# Antibody Fv mutations against a Bradyrhizobium DUF892 domain-containing protein

The starting design is an antibody Fv whose heavy chain (HC) and light chain (LC) both sit on a mostly helical surface of the target, a DUF892 domain-containing protein from Bradyrhizobium.

Target sequence: MKDMQAHLERLRNEAEECELISKLATNATKKALFAKLAEHHRALVKEVEGAVASCSPSPSDDRVASEREGSPDA

Starting design: VH: QVQLQQSGPRLVRPSQTLSLTCAISGDSDEDLFYLLSWIRQSPSRGLEWLGRTYEFTSEGNKYAVSVESRITVNPDTSRNQFTLQLNSVTPEDTALYYCARSLVTVDTDPYFEYWGQGTLVTVSS VL: QSALTQPASVSGSPGQSITISCTGTSSDVGFEDYVHWYQQHPDKAPKVLLYEVSKRPSGVSSRFSGSKSGNTASLTISGLQAEDQADYHCQSGYFLSSRVFGGGTKLTVL

Predicted complex (target, then binder):
């Protein structure tokens, strides 16, 4: 869990950096690249947040498919 | 076709500022995005990443913790160059300094594809 | 940030296979497949050999292969040749964040 929290913070920082660079870039293609990269990292954050939540005790494992995002081996 | 050409003084006295320039030539695609980095190498430390800048702004620059209080990297878009300044040098900063360039894409983690020729900087009285 | 751990040296005879390890933590080598390898001949700048663990740039021989398990990445060189004698560096990091190199491995071809 501590490693997953660190991964989550890294992904959040990368999303914020991509958003900053997208705003600062003047070339439309570069702006679009970093906006897409920000969206990608925000999606990863959401997946890792879900994996962290799924590591808590759950009433039923069959109702929600859980995936561990941010695994070092993935 | 892409070339990184380094320049700068090779001898620097302790407590002074080490300054290097990396000039990039060959075709760069205006639609591609690059990271511009400085890396040094010494027998005792091996390769050591120092920091990087974006090609069009130093906003959001990253630096290695070991030098972050003394280092500045700046892009110079008008000259297609970027610079390293390392303040308050000691003999521990004697090393072979490289500049390098990485491509940023959606699909691939950046790696150092192009390197300068290296500049041996000696910090000595 | 601590340097990644590589053996200081390895050796092999022509035609043999050798493996160079690169060990870090779950925050670097163990985080995604973002390990890159560089080959460096004497008095030359490093040159990318593999990227993202196992991918070869154009022009790199298939004798070079890579793998990763847990917090350890491995570079394997098969069919050793005299020109493979060089220093080998692993490097980890993620995207726009800080990068870290291994200590380097000197390969001697006997």
């Amino acid at each position: 869990m501590k490693d997953m929290q660190a991964h989550l913070e890294r992904l959040r920082n990368e999303a914020e950096e991509c958003e900053l660079i997208s705003k600062l870039a003047t070339n439309a293609t570069k702006k679009a690249l970093f906006a897409k990269l920000a969206e990608h990292h925000r999606a990863l954050v959401k997946e890792v947040e879900g994996a962290v939540a799924s590591c808590s005790p759950s009433p039923s494992d069959d109702r929600v498919a859980s995936e561990r995002e941010g695994s070092p081996d993935a | 076709q892409v070339q990184l050409q380094q320049s700068g003084p090779r001898l620097v006295r302790p407590s002074q500022t080490l300054s290097l320039t990396c000039a990039i030539s060959g075709d760069s695609d205006e639609d591609l995005f690059y990271l511009l980095s400085w890396i040094r190498q010494s027998p005792s430390r091996g390769l050591e990443w120092l920091g990087r800048t974006y090609e069009f702004t130093s906003e959001g620059n990253k630096y290695a913790v070991s030098v972050e209080s003394r280092i500045t990297v700046n892009p110079d878009t008008s000259r297609n160059q970027f610079t390293l300044q390392l303040n308050s040098v000691t003999p521990e900063d004697t090393a072979l300094y490289y500049c390098a360039r990485s491509l940023v894409t959606v699909d691939t983690d950046p790696y150092f594809e192009y390197w300068g020729q290296g500049t041996l900087v000696t910090v000595s009285s | 940030q601590s340097a990644l751990t590589q053996p200081a040296s390895v050796s092999g005879s022509p035609g043999q296979s050798i493996t160079i390890s690169c060990t870090g933590t779950s925050s670097d080598v163990g985080f995604e497949d973002y390990v890159h390898w560089y080959q460096q001949h004497p008095d030359k700048a490093p040159k990318v050999l593999l990227y993202e663990v196992s991918k070869r740039p154009s022009g790199v021989s298939s004798r070079f292969s890579g793998s990763k398990s847990g917090n350890t990445a491995s570079l394997t060189i098969s069919g050793l040749q005299a020109e493979d004698q060089a220093d080998y560096h692993c490097q980890s990091g993620y995207f726009l964040s800080s990068r870290v190199f291994g200590g380097g491995t000197k390969l001697t071809v006997l």

HC F33, Y54, F56, V104 and V106 cover a largely hydrophobic patch around target I21, L24, F34 and L37, while HC E55 forms a salt bridge with target K30. CDR-L3 settles around target E14 and H41, and CDR-L1 lies along target D3, H7 and R10. Numbering is sequential along each chain. All structures and all gains or losses in binding are computed, with no experiment to confirm them.

1. HC E55W ranks worse than the starting design, which remains the parent sequence. The CDR-H2 glutamate pairs with target K30, and tryptophan has no charge to do the same. That loss is a plausible cause, but the mutant cannot be placed reliably on the target.

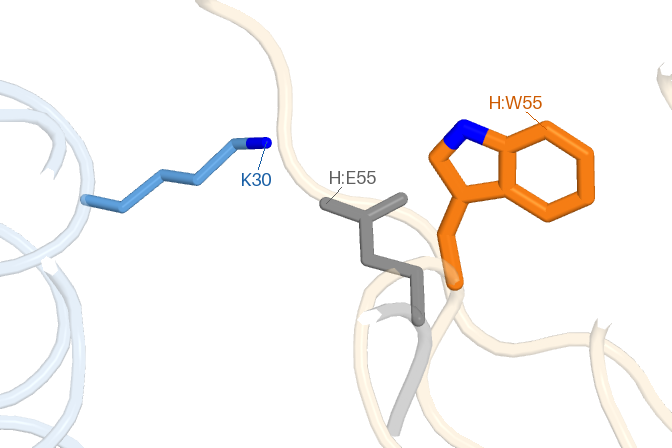
HC E55W beside target K30, with the old side chain in gray, the new one in orange and the target in blue. In every panel, a dashed line is a polar contact in that particular model; the description keeps to bonds found in a majority of the models.

2. LC E32G is predicted to bind better and becomes the parent sequence. The CDR-L1 glutamate has no consistent partner, and glycine only grazes target H7 and R10. Nearby, LC D33 gains a salt bridge with target R10, LC F31 reaches target D3, and LC S97 adds a hydrogen bond to target E14, while the backbone hydrogen bonds linking LC S26 and S27 to target H7 and R10 disappear. Glycine's flexibility may let the loop settle more favorably.

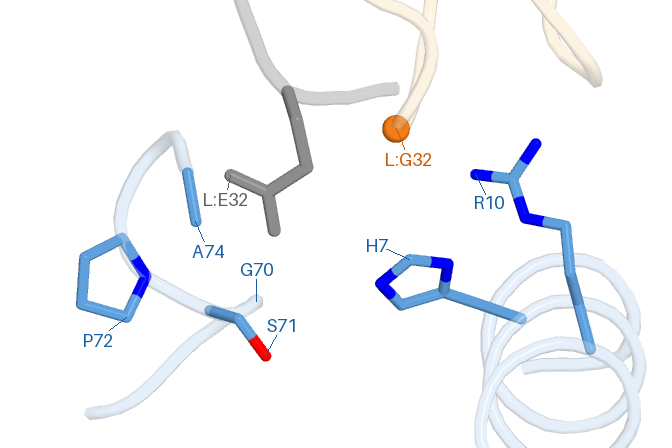
LC E32G with target H7, R10, G70, S71, P72 and A74.

3. For LC Y94K, the predicted effect is negative. The CDR-L3 tyrosine lies against target R10, L11, E14 and H41 and hydrogen bonds to that histidine, whereas lysine keeps only target R10. The LC D33 salt bridge also goes, and new contacts, including HC R52 with target E17, do not compensate. A slender, positive side chain is probably a poor substitute for the ring.

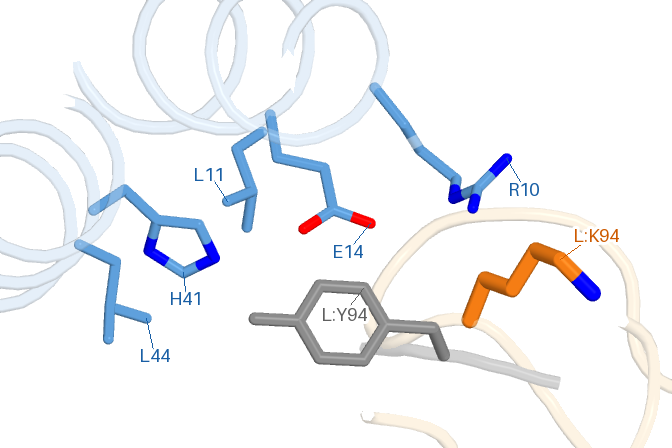
LC Y94K among target R10, L11, E14, H41 and L44.

4. HC V104Y scores far below the parent sequence. Valine in CDR-H3 rests against target F34, where there may be no room for tyrosine. The mutant's modelled position is too uncertain to confirm this.

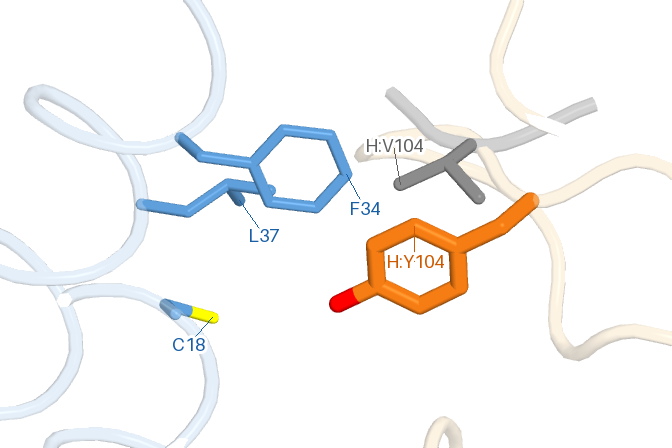
HC V104Y near target C18, F34 and L37.

5. HC V106I is predicted to bind more tightly and is carried forward. Both side chains at this CDR-H3 position contact target K36 and L37. Isoleucine's extra carbon probably gives a closer fit against the leucine and the nonpolar stem of the lysine.

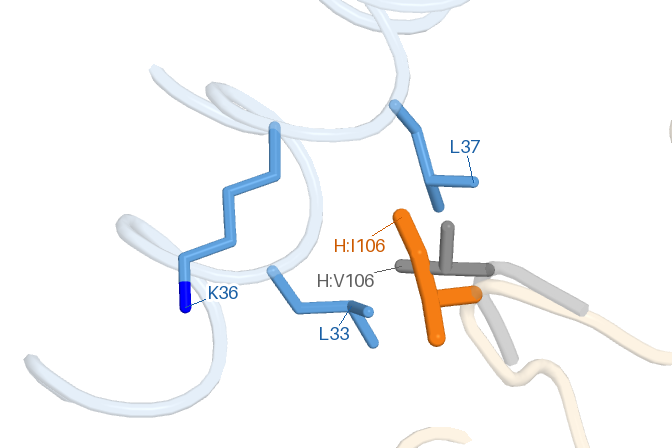
HC V106I with target L33, K36 and L37.

6. LC D33N ranks about level with the parent sequence and is not kept. The salt bridge from CDR-L1 to target R10 becomes a hydrogen bond, which suggests that a neutral polar partner serves this arginine about as well as a charged one.

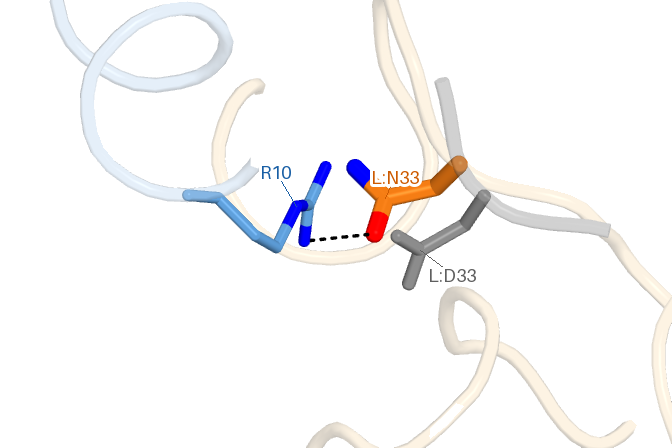
LC D33N beside target R10.

7. HC D107V is predicted to bind worse. Neither residue at this CDR-H3 position holds a stable contact with the target. The only contact change is an added salt bridge between HC R52 and target E17, so the contacts leave the decline unexplained.

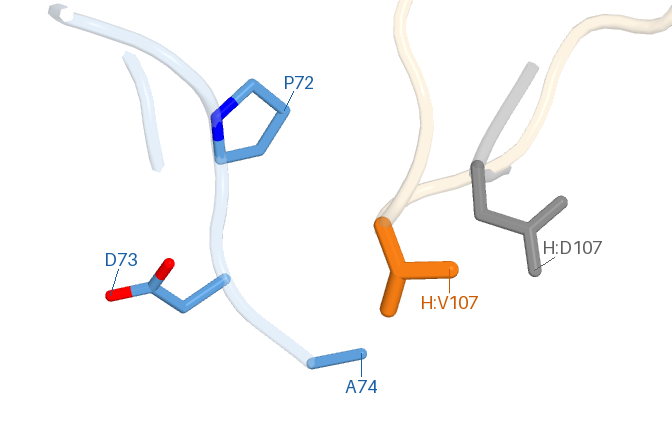
HC D107V with target P72, D73 and A74.

8. The predicted effect of LC F95K is strongly negative. Phenylalanine in CDR-L3 nestles among target E14, C18, L37 and H41, while lysine merely brushes target E14 and H41. HC V104 also loses target F34. The site appears to need a broad nonpolar surface, which a positive charge near target E14 cannot replace.

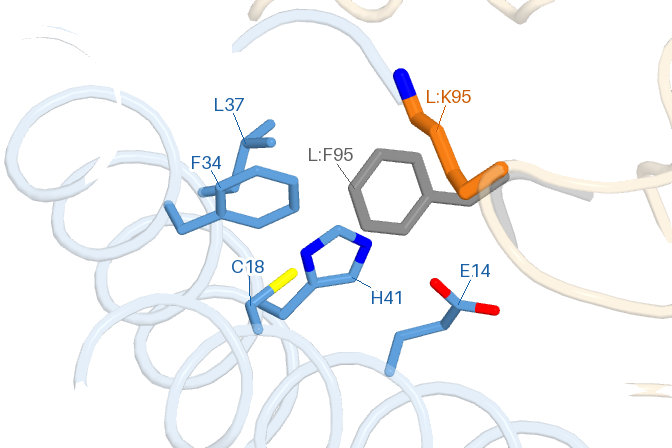
LC F95K among target E14, C18, F34, L37 and H41.

9. LC L96H ranks far worse. The CDR-L3 leucine leans on target E17 and makes a backbone hydrogen bond to target E14. Histidine keeps that bond and adds another to the same glutamate, but leaves target E17 to lie against target E14 and F34. HC R52 and K62 gain salt bridges with target E17, while LC F95 loses target C18, and the hydrogen bonds from HC E30 to target N27 and from the LC S97 side chain to target E14 vanish. Histidine seems to make its new contacts at the expense of a better arrangement.

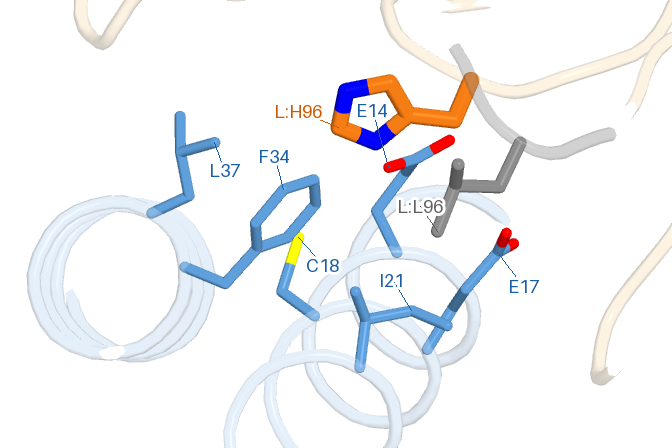
LC L96H with target E14, E17, C18, I21, F34 and L37.

10. With LC S98Y, predicted binding is essentially unchanged, and serine stays. Neither residue engages the target consistently, so the added ring at this CDR-L3 position presumably has nothing to work with.

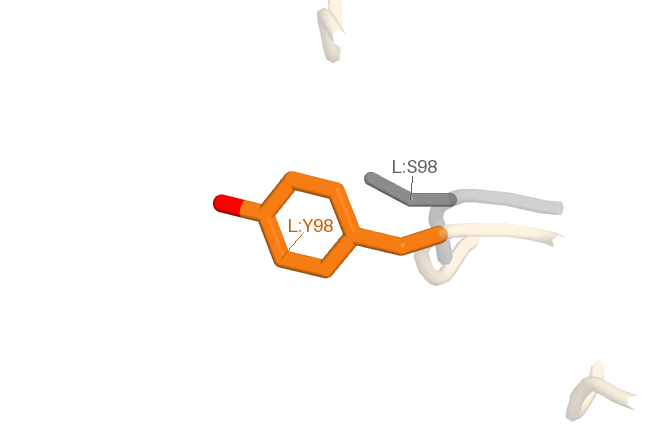
LC S98Y, with no target residue close enough to draw.

11. HC E59R scores above the parent sequence and replaces it. In CDR-H2, glutamate touches target L20 and L24, whereas arginine touches only target L20, so packing does not readily explain the gain. A positive charge may be more welcome near target E17, although no salt bridge appears.

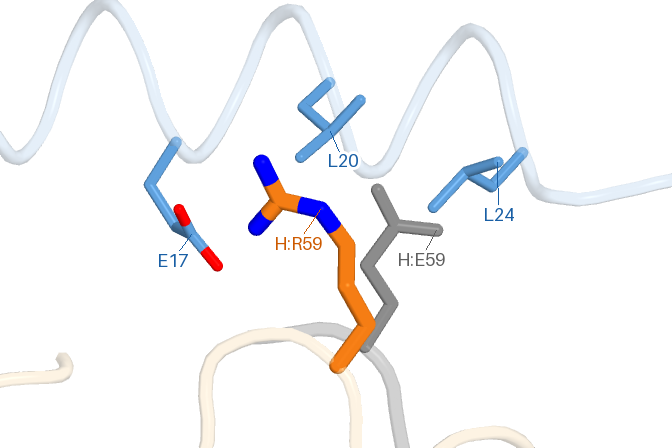
HC E59R near target E17, L20 and L24.

12. LC Y94V is predicted to bind much more weakly. Like lysine before it, valine retains target R10 but gives up target L11, E14 and H41. LC D33 again loses its salt bridge, and LC F31 comes away from target M4 and H7. Both mutants suggest that tyrosine's reach and hydroxyl serve this site and help hold CDR-L1 in place.

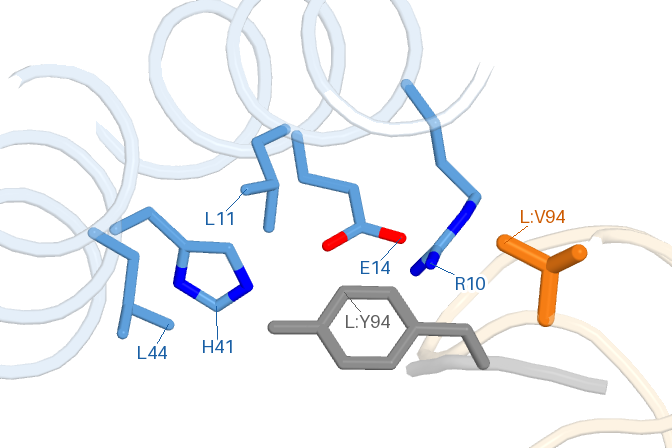
LC Y94V among target R10, L11, E14, H41 and L44.

13. HC V104M ranks far worse than the parent sequence. Methionine contacts target L37 in place of valine's partner, target F34, and LC F95 loses target E14 and C18. Together with the tyrosine mutant at this position, this points to a tight space where longer side chains disturb the fit.

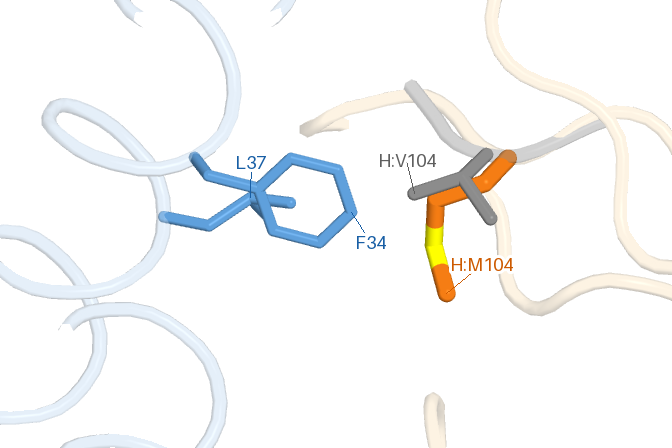
HC V104M beside target F34 and L37.

14. HC E30H has a roughly neutral predicted effect and is not adopted. The CDR-H1 glutamate makes backbone hydrogen bonds with target N27 and K30. Histidine keeps the latter, and HC R59 picks up target L24. Side-chain identity may matter little because this position acts through backbone bonds.

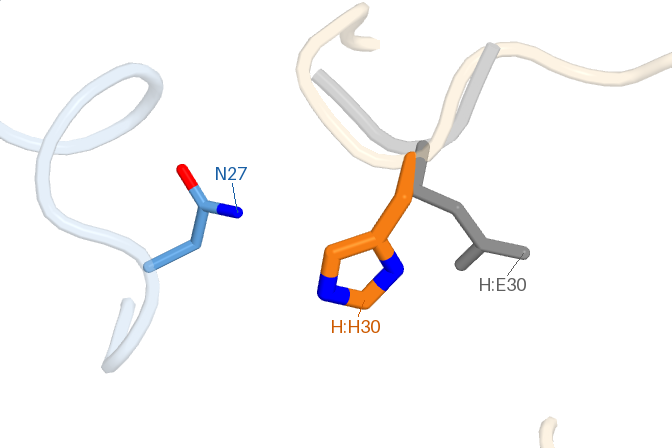
HC E30H beside target N27.

15. HC R59F is predicted to bind far worse. Phenylalanine trades arginine's contact with target L20 for target L24, and HC E30 loses its backbone hydrogen bond to target K30. Despite the neighboring leucines, this position seems to prefer a flexible, positive side chain to either a ring or an acid.

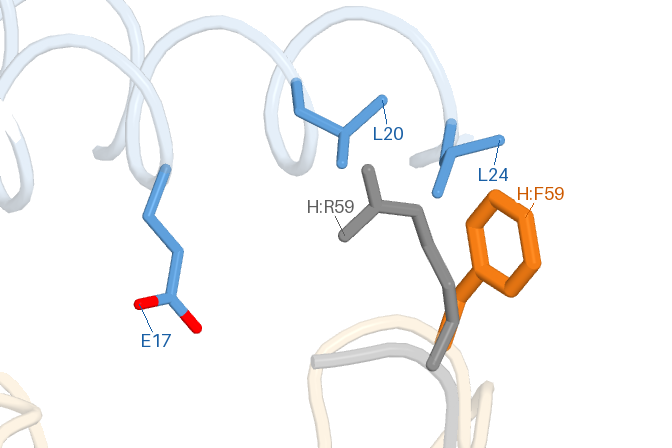
HC R59F near target E17, L20 and L24.

16. HC F56L scores about the same as the parent sequence, which is retained. The CDR-H2 phenylalanine spans target I21, L24 and A25, while leucine reaches only target A25. The ring's wider coverage apparently adds little.

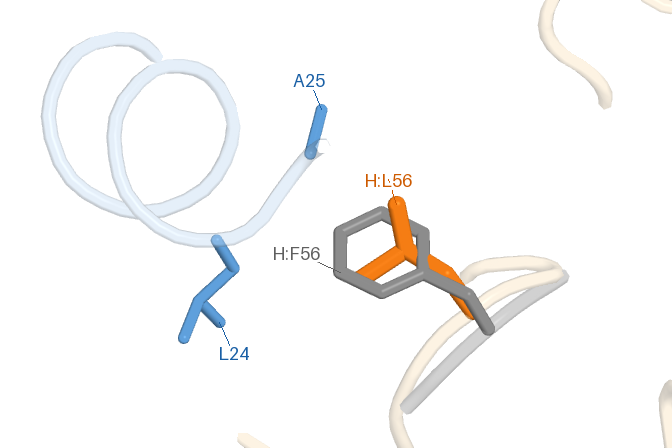
HC F56L with target L24 and A25, the old binder overlaid on the new pose.

The best design carries LC E32G, HC V106I and HC E59R. It ranks far better than the starting design, and its interface is predicted with confidence.

Final design: VH: QVQLQQSGPRLVRPSQTLSLTCAISGDSDEDLFYLLSWIRQSPSRGLEWLGRTYEFTSRGNKYAVSVESRITVNPDTSRNQFTLQLNSVTPEDTALYYCARSLVTIDTDPYFEYWGQGTLVTVSS VL: QSALTQPASVSGSPGQSITISCTGTSSDVGFGDYVHWYQQHPDKAPKVLLYEVSKRPSGVSSRFSGSKSGNTASLTISGLQAEDQADYHCQSGYFLSSRVFGGGTKLTVL

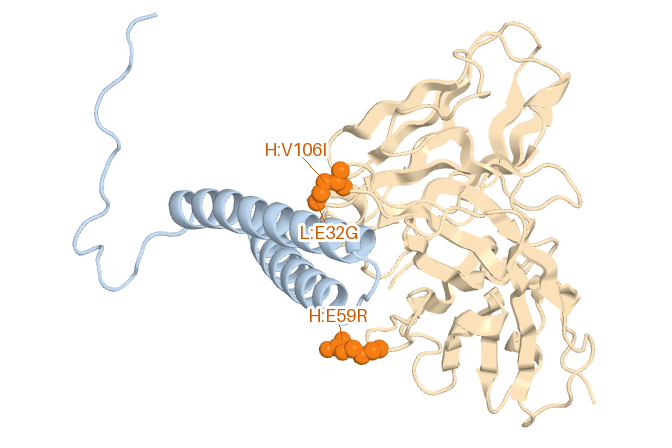
The whole final complex, with the target in pale blue, the binder in pale orange and the side chains that differ from the start as orange spheres.

Against this target, the predictions favor an interface carried by CDR-L3 and CDR-H3. They call for tyrosine at LC 94 to span target R10, L11, E14 and H41, phenylalanine at LC 95 against target C18 and L37, and leucine at LC 96 beside target E17. A compact valine suits HC 104 against target F34, while the slightly larger isoleucine suits HC 106 against target K36 and L37.

Around that core, they favor glycine at LC 32, an acid or amide at LC 33 for target R10, glutamate at HC 55 for target K30, and arginine at HC 59 near target L20. HC 30, HC 56 and LC 98 tolerate the mutations tried. The changes to avoid, on these predictions, are stripping the rings from LC 94 or 95, placing histidine at LC 96, enlarging HC 104, putting bulky aromatics at HC 55 or 59, and exchanging HC D107 for valine.